Side-chain changes in a minibinder against an Arsenophonus PilN domain-containing protein

Target sequence: MEIAAIEQQLANIKQQRQQLDQLTQQLNTLIQIANHNKRQLYLLKQIPNILPTGSWLEGLSSQGDKLIIEANSHDYHEILSSMRQLTEQKLVTQIQLETIQLTSQNIQKTTLNANWLRSEEQYDKK

Starting binder sequence: NPELRPLDFVGVRAPSNPASPFEFIARLAEIGIEQLEENGNATDEQIAELREIKDEYEARAEEYRAEVEAQ

Co-folded model of the target and the binder:
Amino acid sequence: MEIAAIEQQLANIKQQRQQLDQLTQQLNTLIQIANHNKRQLYLLKQIPNILPTGSWLEGLSSQGDKLIIEANSHDYHEILSSMRQLTEQKLVTQIQLETIQLTSQNIQKTTLNANWLRSEEQYDKK
Amino acid sequence: NPELRPLDFVGVRAPSNPASPFEFIARLAEIGIEQLEENGNATDEQIAELREIKDEYEARAEEYRAEVEAQ
């Protein structure tokens, strides 16, 4: 077998491996995005369970790994219940009560800051 | 060359309205539909799920509004 023929086979194999690596990276990116979108859809379905009766959602920001929830409530226990529900739903990590402001109508305007819980799921390798 | 992008909700705020708990969730679902349609590689199942959320909460908002008016 000539050295040139072996070198051509090696070059072909290297190109195929590079193509496989690119496809694997693309698939992992798609899996990550799909899982993140599923978490956001699940949050929308669970908002009535996360917010106790008498609390309501005032604002939502979700960008990248950050989730910011603005809600109105009547007392501090409602806020703690919402934070507990977000944790129990396995949606977020590092949830923090950022601000509480009492309005003239005795409504507590609350800002919660959290990070989305990320999936470790990846396309299976060889 | 379609690109799947994450859903982003950039500072979306609820209107000040008694039906806002349900109308706001329906609005968020609508924004999600618009983003998935713009991406061009959303699955029919994802769009259908968001439409179900939107329709459910629009119906609940109407029921809530009718209940408030009856009081």

The target is a PilN domain-containing protein from Arsenophonus, or possibly one domain of it, and the binder has 71 residues. The site on the target has a helical part, from L30 to P48, and a strand part, comprising E58 to Q63 and E70, with W56 and L57 in an adjoining loop. All structures are computed, and the effect of each change on binding is likewise a prediction, not a measurement.

The binder's long N-terminal loop crosses target I33, N37 and Q40, then runs beside the strand, where binder F9, V12 and A14 pair through their backbones with target S62, L60 and E58. From the binder's first helix, F24, I25 and L28 cover a largely nonpolar patch that includes target L44, I47, L57 and L60. Its second helix lies against target L41, K45 and P48. Each round is compared with the parent sequence, the best design up to that point.

Round 1. Once F9L+F24N is introduced, the design is predicted to become a weaker binder. L9 keeps the backbone pairing with target S62 but loses the packing of F9 on target L60 and S62. N24 forms a hydrogen bond to the backbone of target L57, whereas F24 lay across target L57, E58 and G59. Binder L28 also shifts from target L60 to L57. The new polar contact probably cannot repay the lost aromatic packing, though the cost cannot be assigned to either change alone. The pair is not kept.

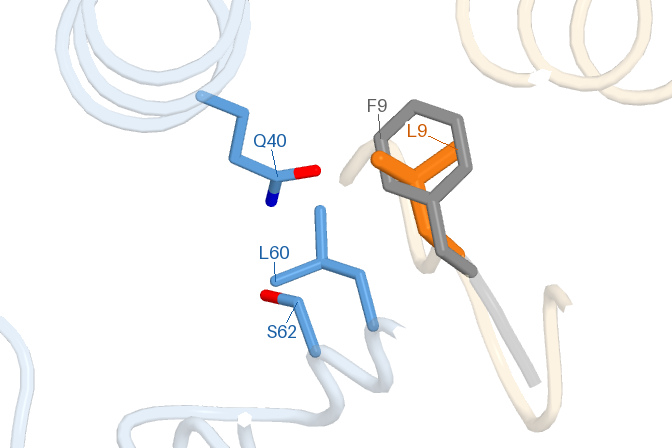
F9L near target Q40, L60 and S62, with the old side chain in gray, the new one in orange and the target's residues in blue. These views use one predicted model apiece and draw its polar contacts as dashes; some don't hold up in repeat predictions, and the text doesn't count them.

Round 2. Assuming the binder acquires N17R, the complex with the target is expected to be more stable. Neither asparagine nor arginine makes a steady contact with the target from this loop position. Elsewhere, the backbone of binder F9 gains a hydrogen bond to target S61, and binder P18 settles on target W56. The benefit may be indirect, arising from the way the loop sits. N17R enters the parent sequence.

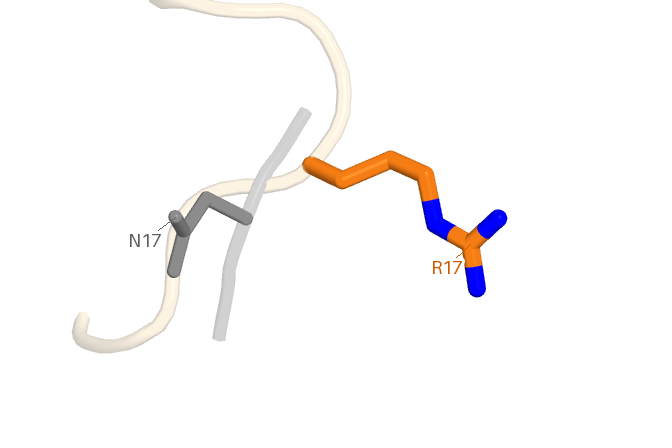
N17R, with no target residue close enough to be drawn.

Round 3. For I53L, the predicted effect on binding is strongly unfavorable. I53, in the second helix, packs on target L41 and K45, while L53 keeps K45 but trades L41 for L44. Binder L4 picks up target T29, but P6 leaves target I33, and the F9 and P18 contacts gained in round 2 disappear. Since the two side chains are isomers, shape probably matters here as well as hydrophobicity. I53 stays.

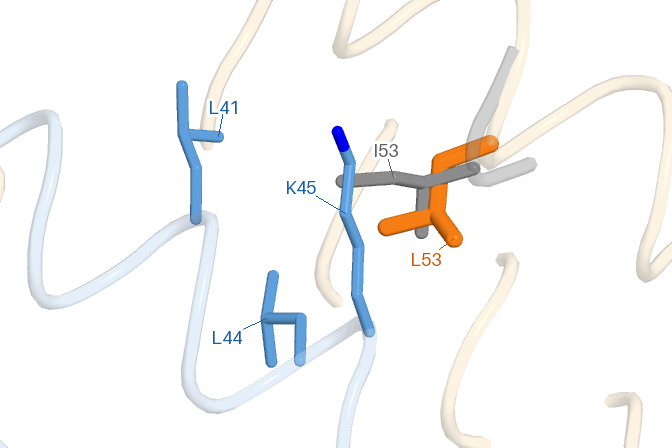
I53L near target L41, L44 and K45.

Round 4. Predicted binding to the target after F24Y+I25Q: greatly reduced. In the parent sequence, F24 covers target L57 to G59, and I25 rests on target L44, I47 and P48. The variant cannot be placed reliably on the target, so its contacts are unknown. Both changes bring polar groups to a nonpolar patch, where burying them without partners would be costly, but their effects cannot be separated. Neither is carried forward.

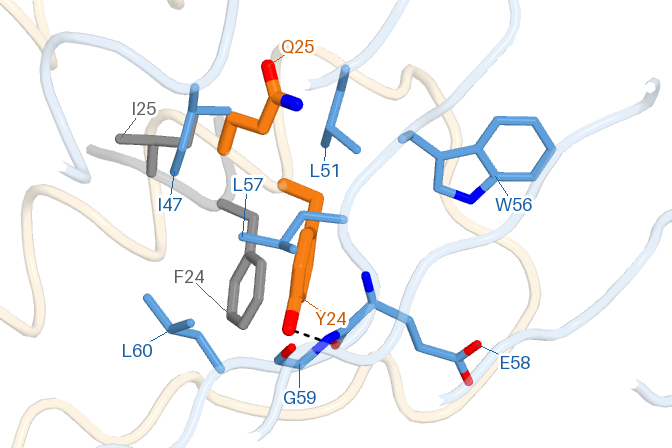
F24Y+I25Q near target I47, L51 and W56 to L60.

Round 5. Once L7F+S20K is introduced, the design is predicted to bind much more weakly. The backbone of L7 forms hydrogen bonds with target N37 and Q40. F7 packs on both residues but loses the bond to Q40, and K20 gives up the marginal contact of S20 with target W56. Binder P6 and D8 now reach target H36, while F9 moves toward target Q40, losing its packing on S62 and its bond to S61. Binder P18 leaves target W56. The larger ring may displace the loop, although S20K could also contribute. The parent sequence is unchanged.

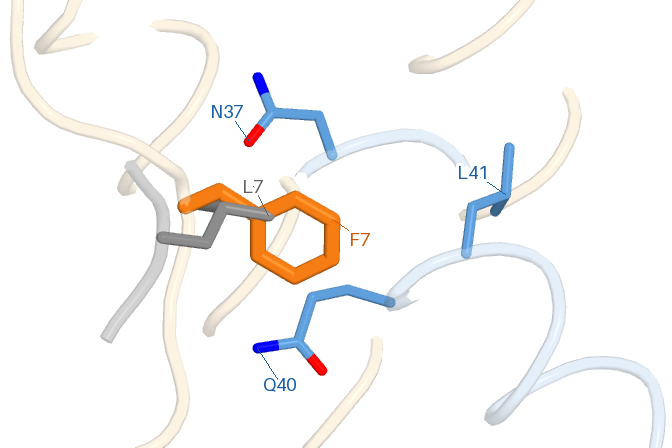
L7F near target N37, Q40 and L41.

Round 6. With F24M, the modelled complex is far less stable. No dependable binding position emerges, so the packing of F24 on target L57, E58 and G59 has no counterpart to examine. Methionine is hydrophobic but flexible, and this isolated change suggests that the flat phenyl ring suits the surface beside G59, where a glycine leaves the strand backbone exposed. F24 is retained.

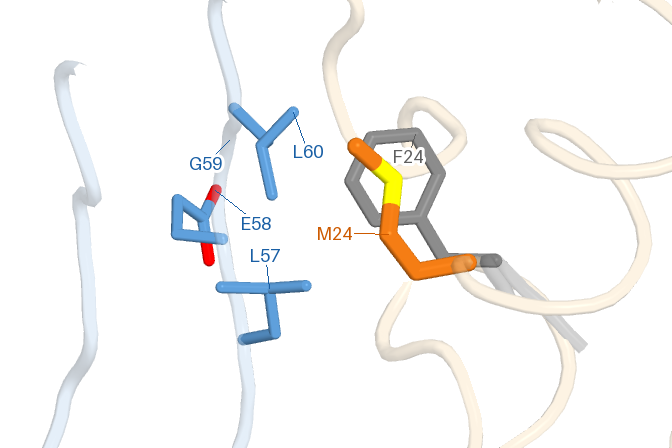
F24M near target L57, E58, G59 and L60.

Round 7. The computed effect of L7Q on binding is strongly unfavorable. L7 packs on target N37 and bonds through its backbone to N37 and Q40, but the variant's placement is too uncertain to interpret. Glutamine might seem a natural partner for these amides, yet the existing hydrogen bonds do not use the binder's side chain. A nonpolar group may be better at sheltering them and steadying the loop. L7Q is dropped.

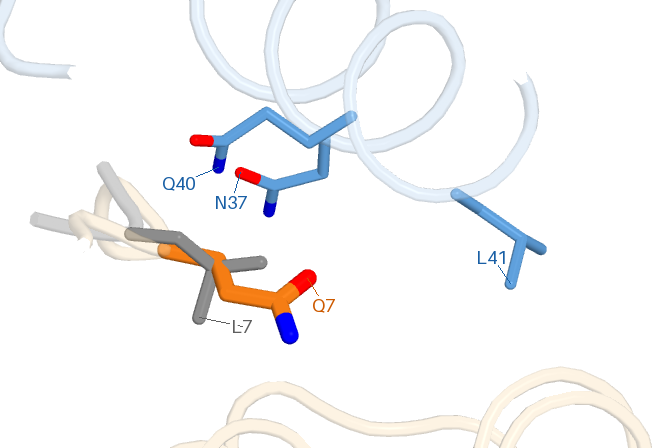
L7Q near target N37, Q40 and L41.

Round 8. Predicted binding after L7I+L28F: sharply reduced. In the parent sequence, L7 sits on target N37, and L28 bridges target L44 and L60, between the helical and strand parts of the site. The variant gives no trustworthy arrangement from which to read new contacts. A phenyl ring could crowd the space at position 28, or isoleucine could disturb the loop, and this round alone cannot distinguish the two. The pair is set aside.

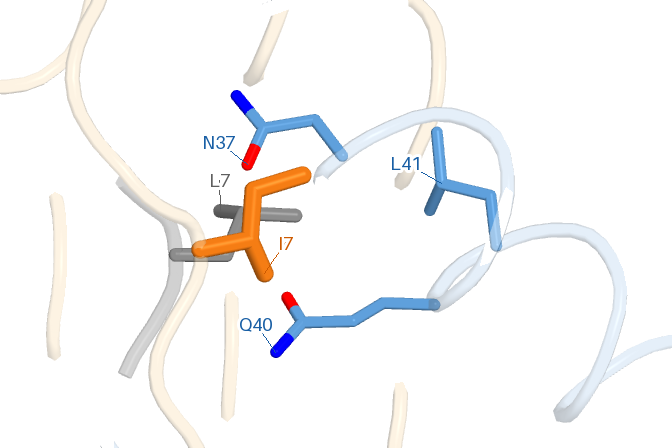
L7I near target N37, Q40 and L41.

Round 9. Once P21L+E49L is introduced, the design is expected to be a much weaker binder. P21, just before the first helix, packs on target W56, whereas L21 turns to target I47, P48 and L57. L49 keeps the contact of E49 with target L41 but cannot form its salt bridge with target K45. Binder F24 gains target L60, but P18 loses target W56 and F9 loses its bond to target S61. The added nonpolar contact apparently fails to offset the loss of the proline, the charge or both. Neither change is kept.

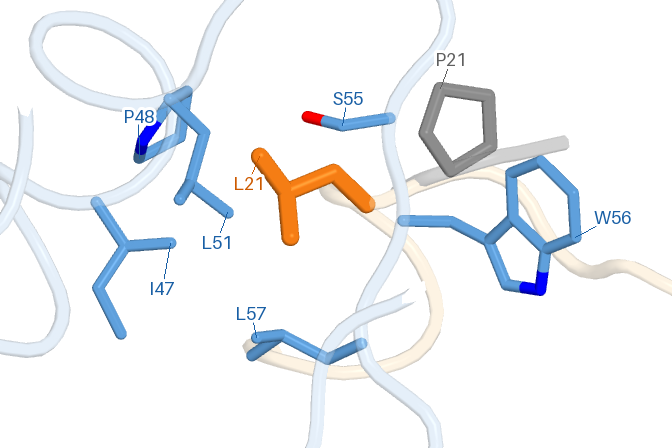
P21L near target I47, P48, W56 and L57.

Round 10. Assuming the binder acquires I25V, the complex is predicted to be far less stable. I25 spans target L44, I47 and P48, but valine, shorter by a single carbon, reaches only I47. Binder F24 gains a contact with target L60, evidently without compensating. The full length of isoleucine seems necessary to fill this part of the patch, and I25 remains.

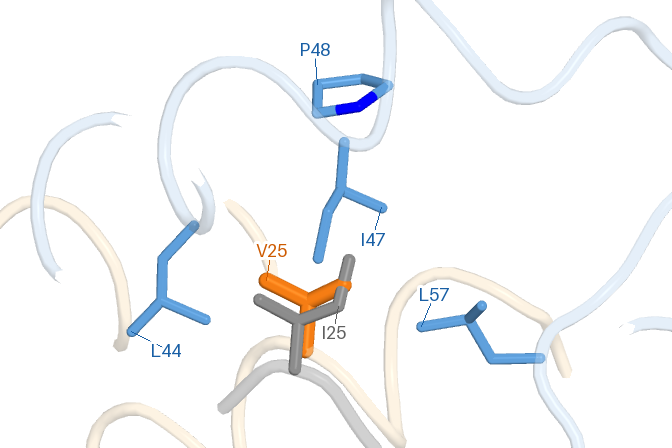
I25V near target L44, I47, P48 and L57.

Round 11. For F9M+E49Q, the modelled effect on binding is highly unfavorable. The changes remove the ring that packs on target L60 and S62, together with the charge that pairs with target K45. The variant's position on the target is unresolved. The result agrees with round 1, where F9 is also replaced, and round 9, where E49 is, but none of these rounds isolates either residue. The parent sequence stands.

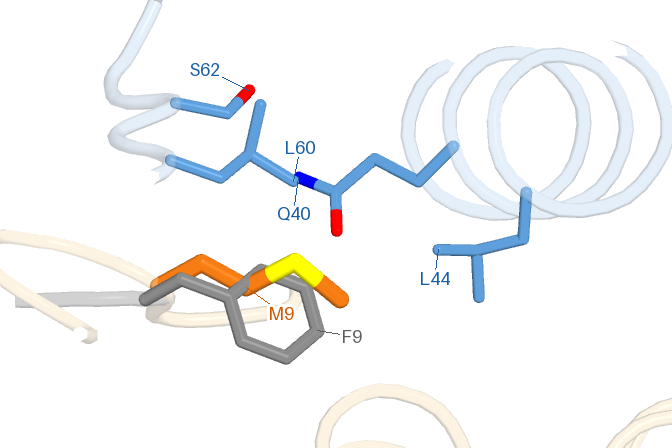
F9M near target Q40, L44, L60 and S62.

Round 12. Predicted binding to the target after Y57F: improved. Binder Y57, in the second helix, packs on target K45 and P48 and forms a hydrogen bond to the K45 backbone. F57 preserves the packing without that bond. The ring therefore appears to be the useful part, and the hydroxyl may cost more to strip of water than its bond returns. Y57F joins N17R in the parent sequence.

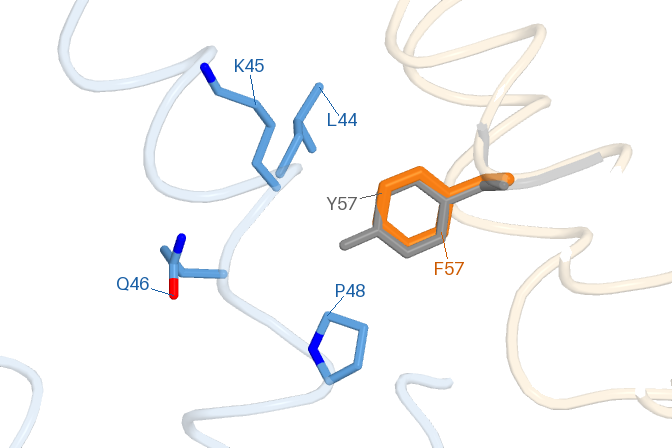
Y57F near target L44, K45, Q46 and P48.

Round 13. Once P21Y is introduced, the design is predicted to bind less tightly. Y21 keeps the contact of proline with target W56 and extends to target I47 and L57. Binder R13 gains a salt bridge with target E58, but binder Y64 loses its packing on target W56. As in round 9, a larger residue touches more of the target without benefit, perhaps because proline's rigidity shapes the entry to the first helix. P21 is kept.

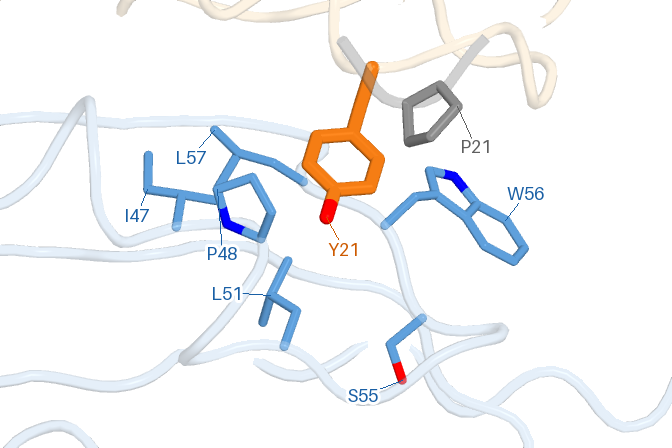
P21Y near target I47, P48, W56 and L57.

Round 14. With S16G in the binder, the complex is expected to be less stable. Neither residue contacts the target steadily. Binder R13 again pairs with target E58, but binder P21 and Y64 both come away from target W56. Glycine probably loosens the loop that arranges the binder around this tryptophan. S16 stays.

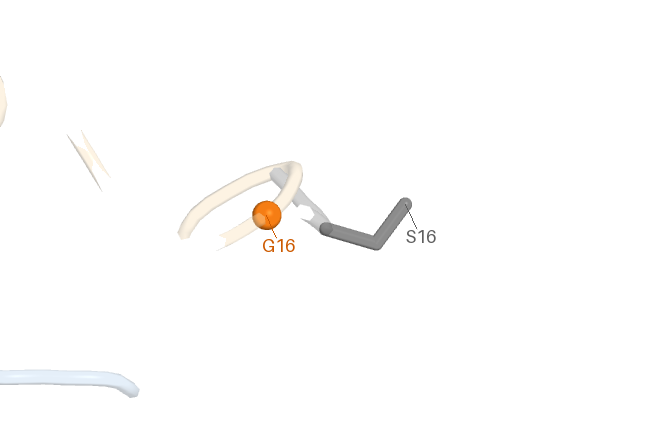
S16G, with no target residue close enough to be drawn.

Round 15. The predicted effect of P21H on binding is strongly unfavorable. H21 packs on target W56 as proline does, but binder P18 and Y64 lose that residue, and binder F9 loses target L60. Leucine, tyrosine and histidine at position 21 each coincide with another binder residue leaving W56, which supports a structural role for the proline. P21H is not adopted.

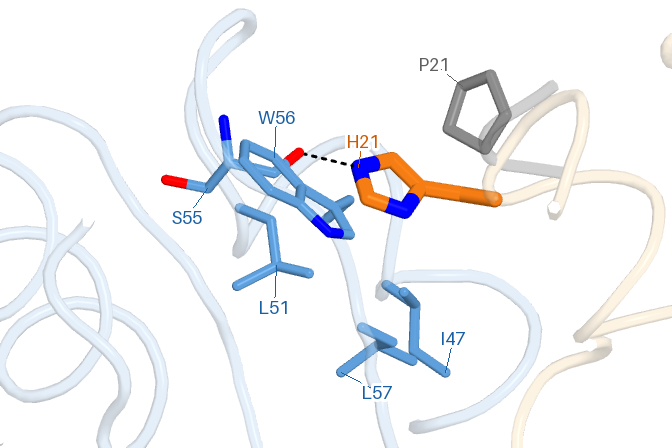
P21H near target I47, L51, W56 and L57.

Round 16. Predicted binding after L7I+D8E: improved. I7 preserves the packing on target N37 and the backbone hydrogen bonds to N37 and Q40. D8 only grazes target S62 to G64, whereas the longer E8 packs on Q63. Binder P6 gains target H36 and F9 packs on target S61, while L4 releases target I33 and A34, and the R5 backbone loses its bond to target N37. The gain may come from a reseated loop, but neither change can be credited alone. Because isoleucine is tolerated here, L28F becomes the likelier cause of the loss in round 8. Both changes enter the parent sequence.

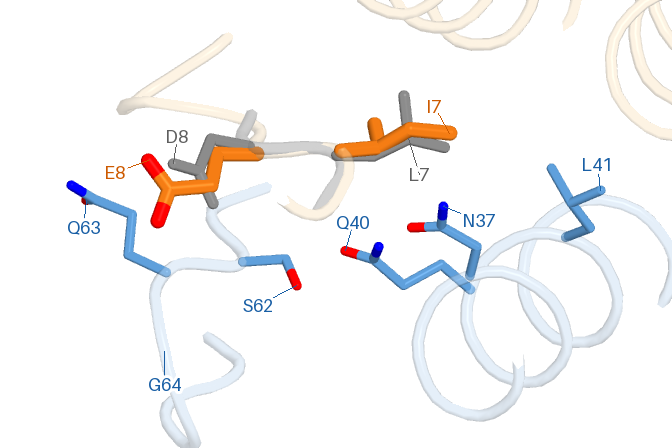
L7I+D8E near target N37, Q40, L41, S62, Q63 and G64.

The best design overall carries L7I+D8E+N17R+Y57F. Its interface is modelled with confidence, and its predicted binding is far better than that of the starting design.

Final binder sequence: NPELRPIEFVGVRAPSRPASPFEFIARLAEIGIEQLEENGNATDEQIAELREIKDEFEARAEEYRAEVEAQ

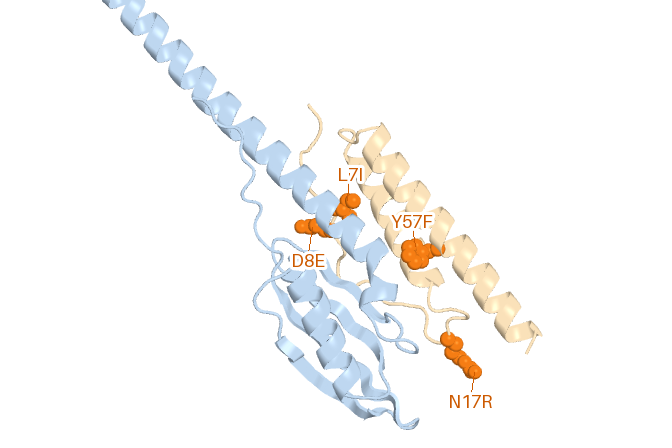
The whole final complex, with the target in pale blue, the binder in pale orange and the side chains that differ from the start as orange spheres.

Against this target, the predictions favor a loop that pairs its backbone with target E58, L60 and S62, supported by binder R13 opposite target E70. They favor leucine or isoleucine at binder position 7 beside target N37 and Q40, with glutamate at 8 in the isoleucine combination. The nonpolar patch is best served by closely fitted side chains: F24 over target L57 to G59, I25 on target L44, I47 and P48, I53 on target L41 and K45, and a hydroxyl-free F57 on target K45 and P48. Binder F9, L28 and E49 also appear worth keeping, though each is altered only in paired changes. Around target W56, the predictions favor P21 and a loop containing S16 and R17, even though the latter two make no steady contact. They disfavor glutamine at 7, glycine at 16, larger residues at 21, and substitutions at 24, 25 or 53 that preserve hydrophobicity but alter shape.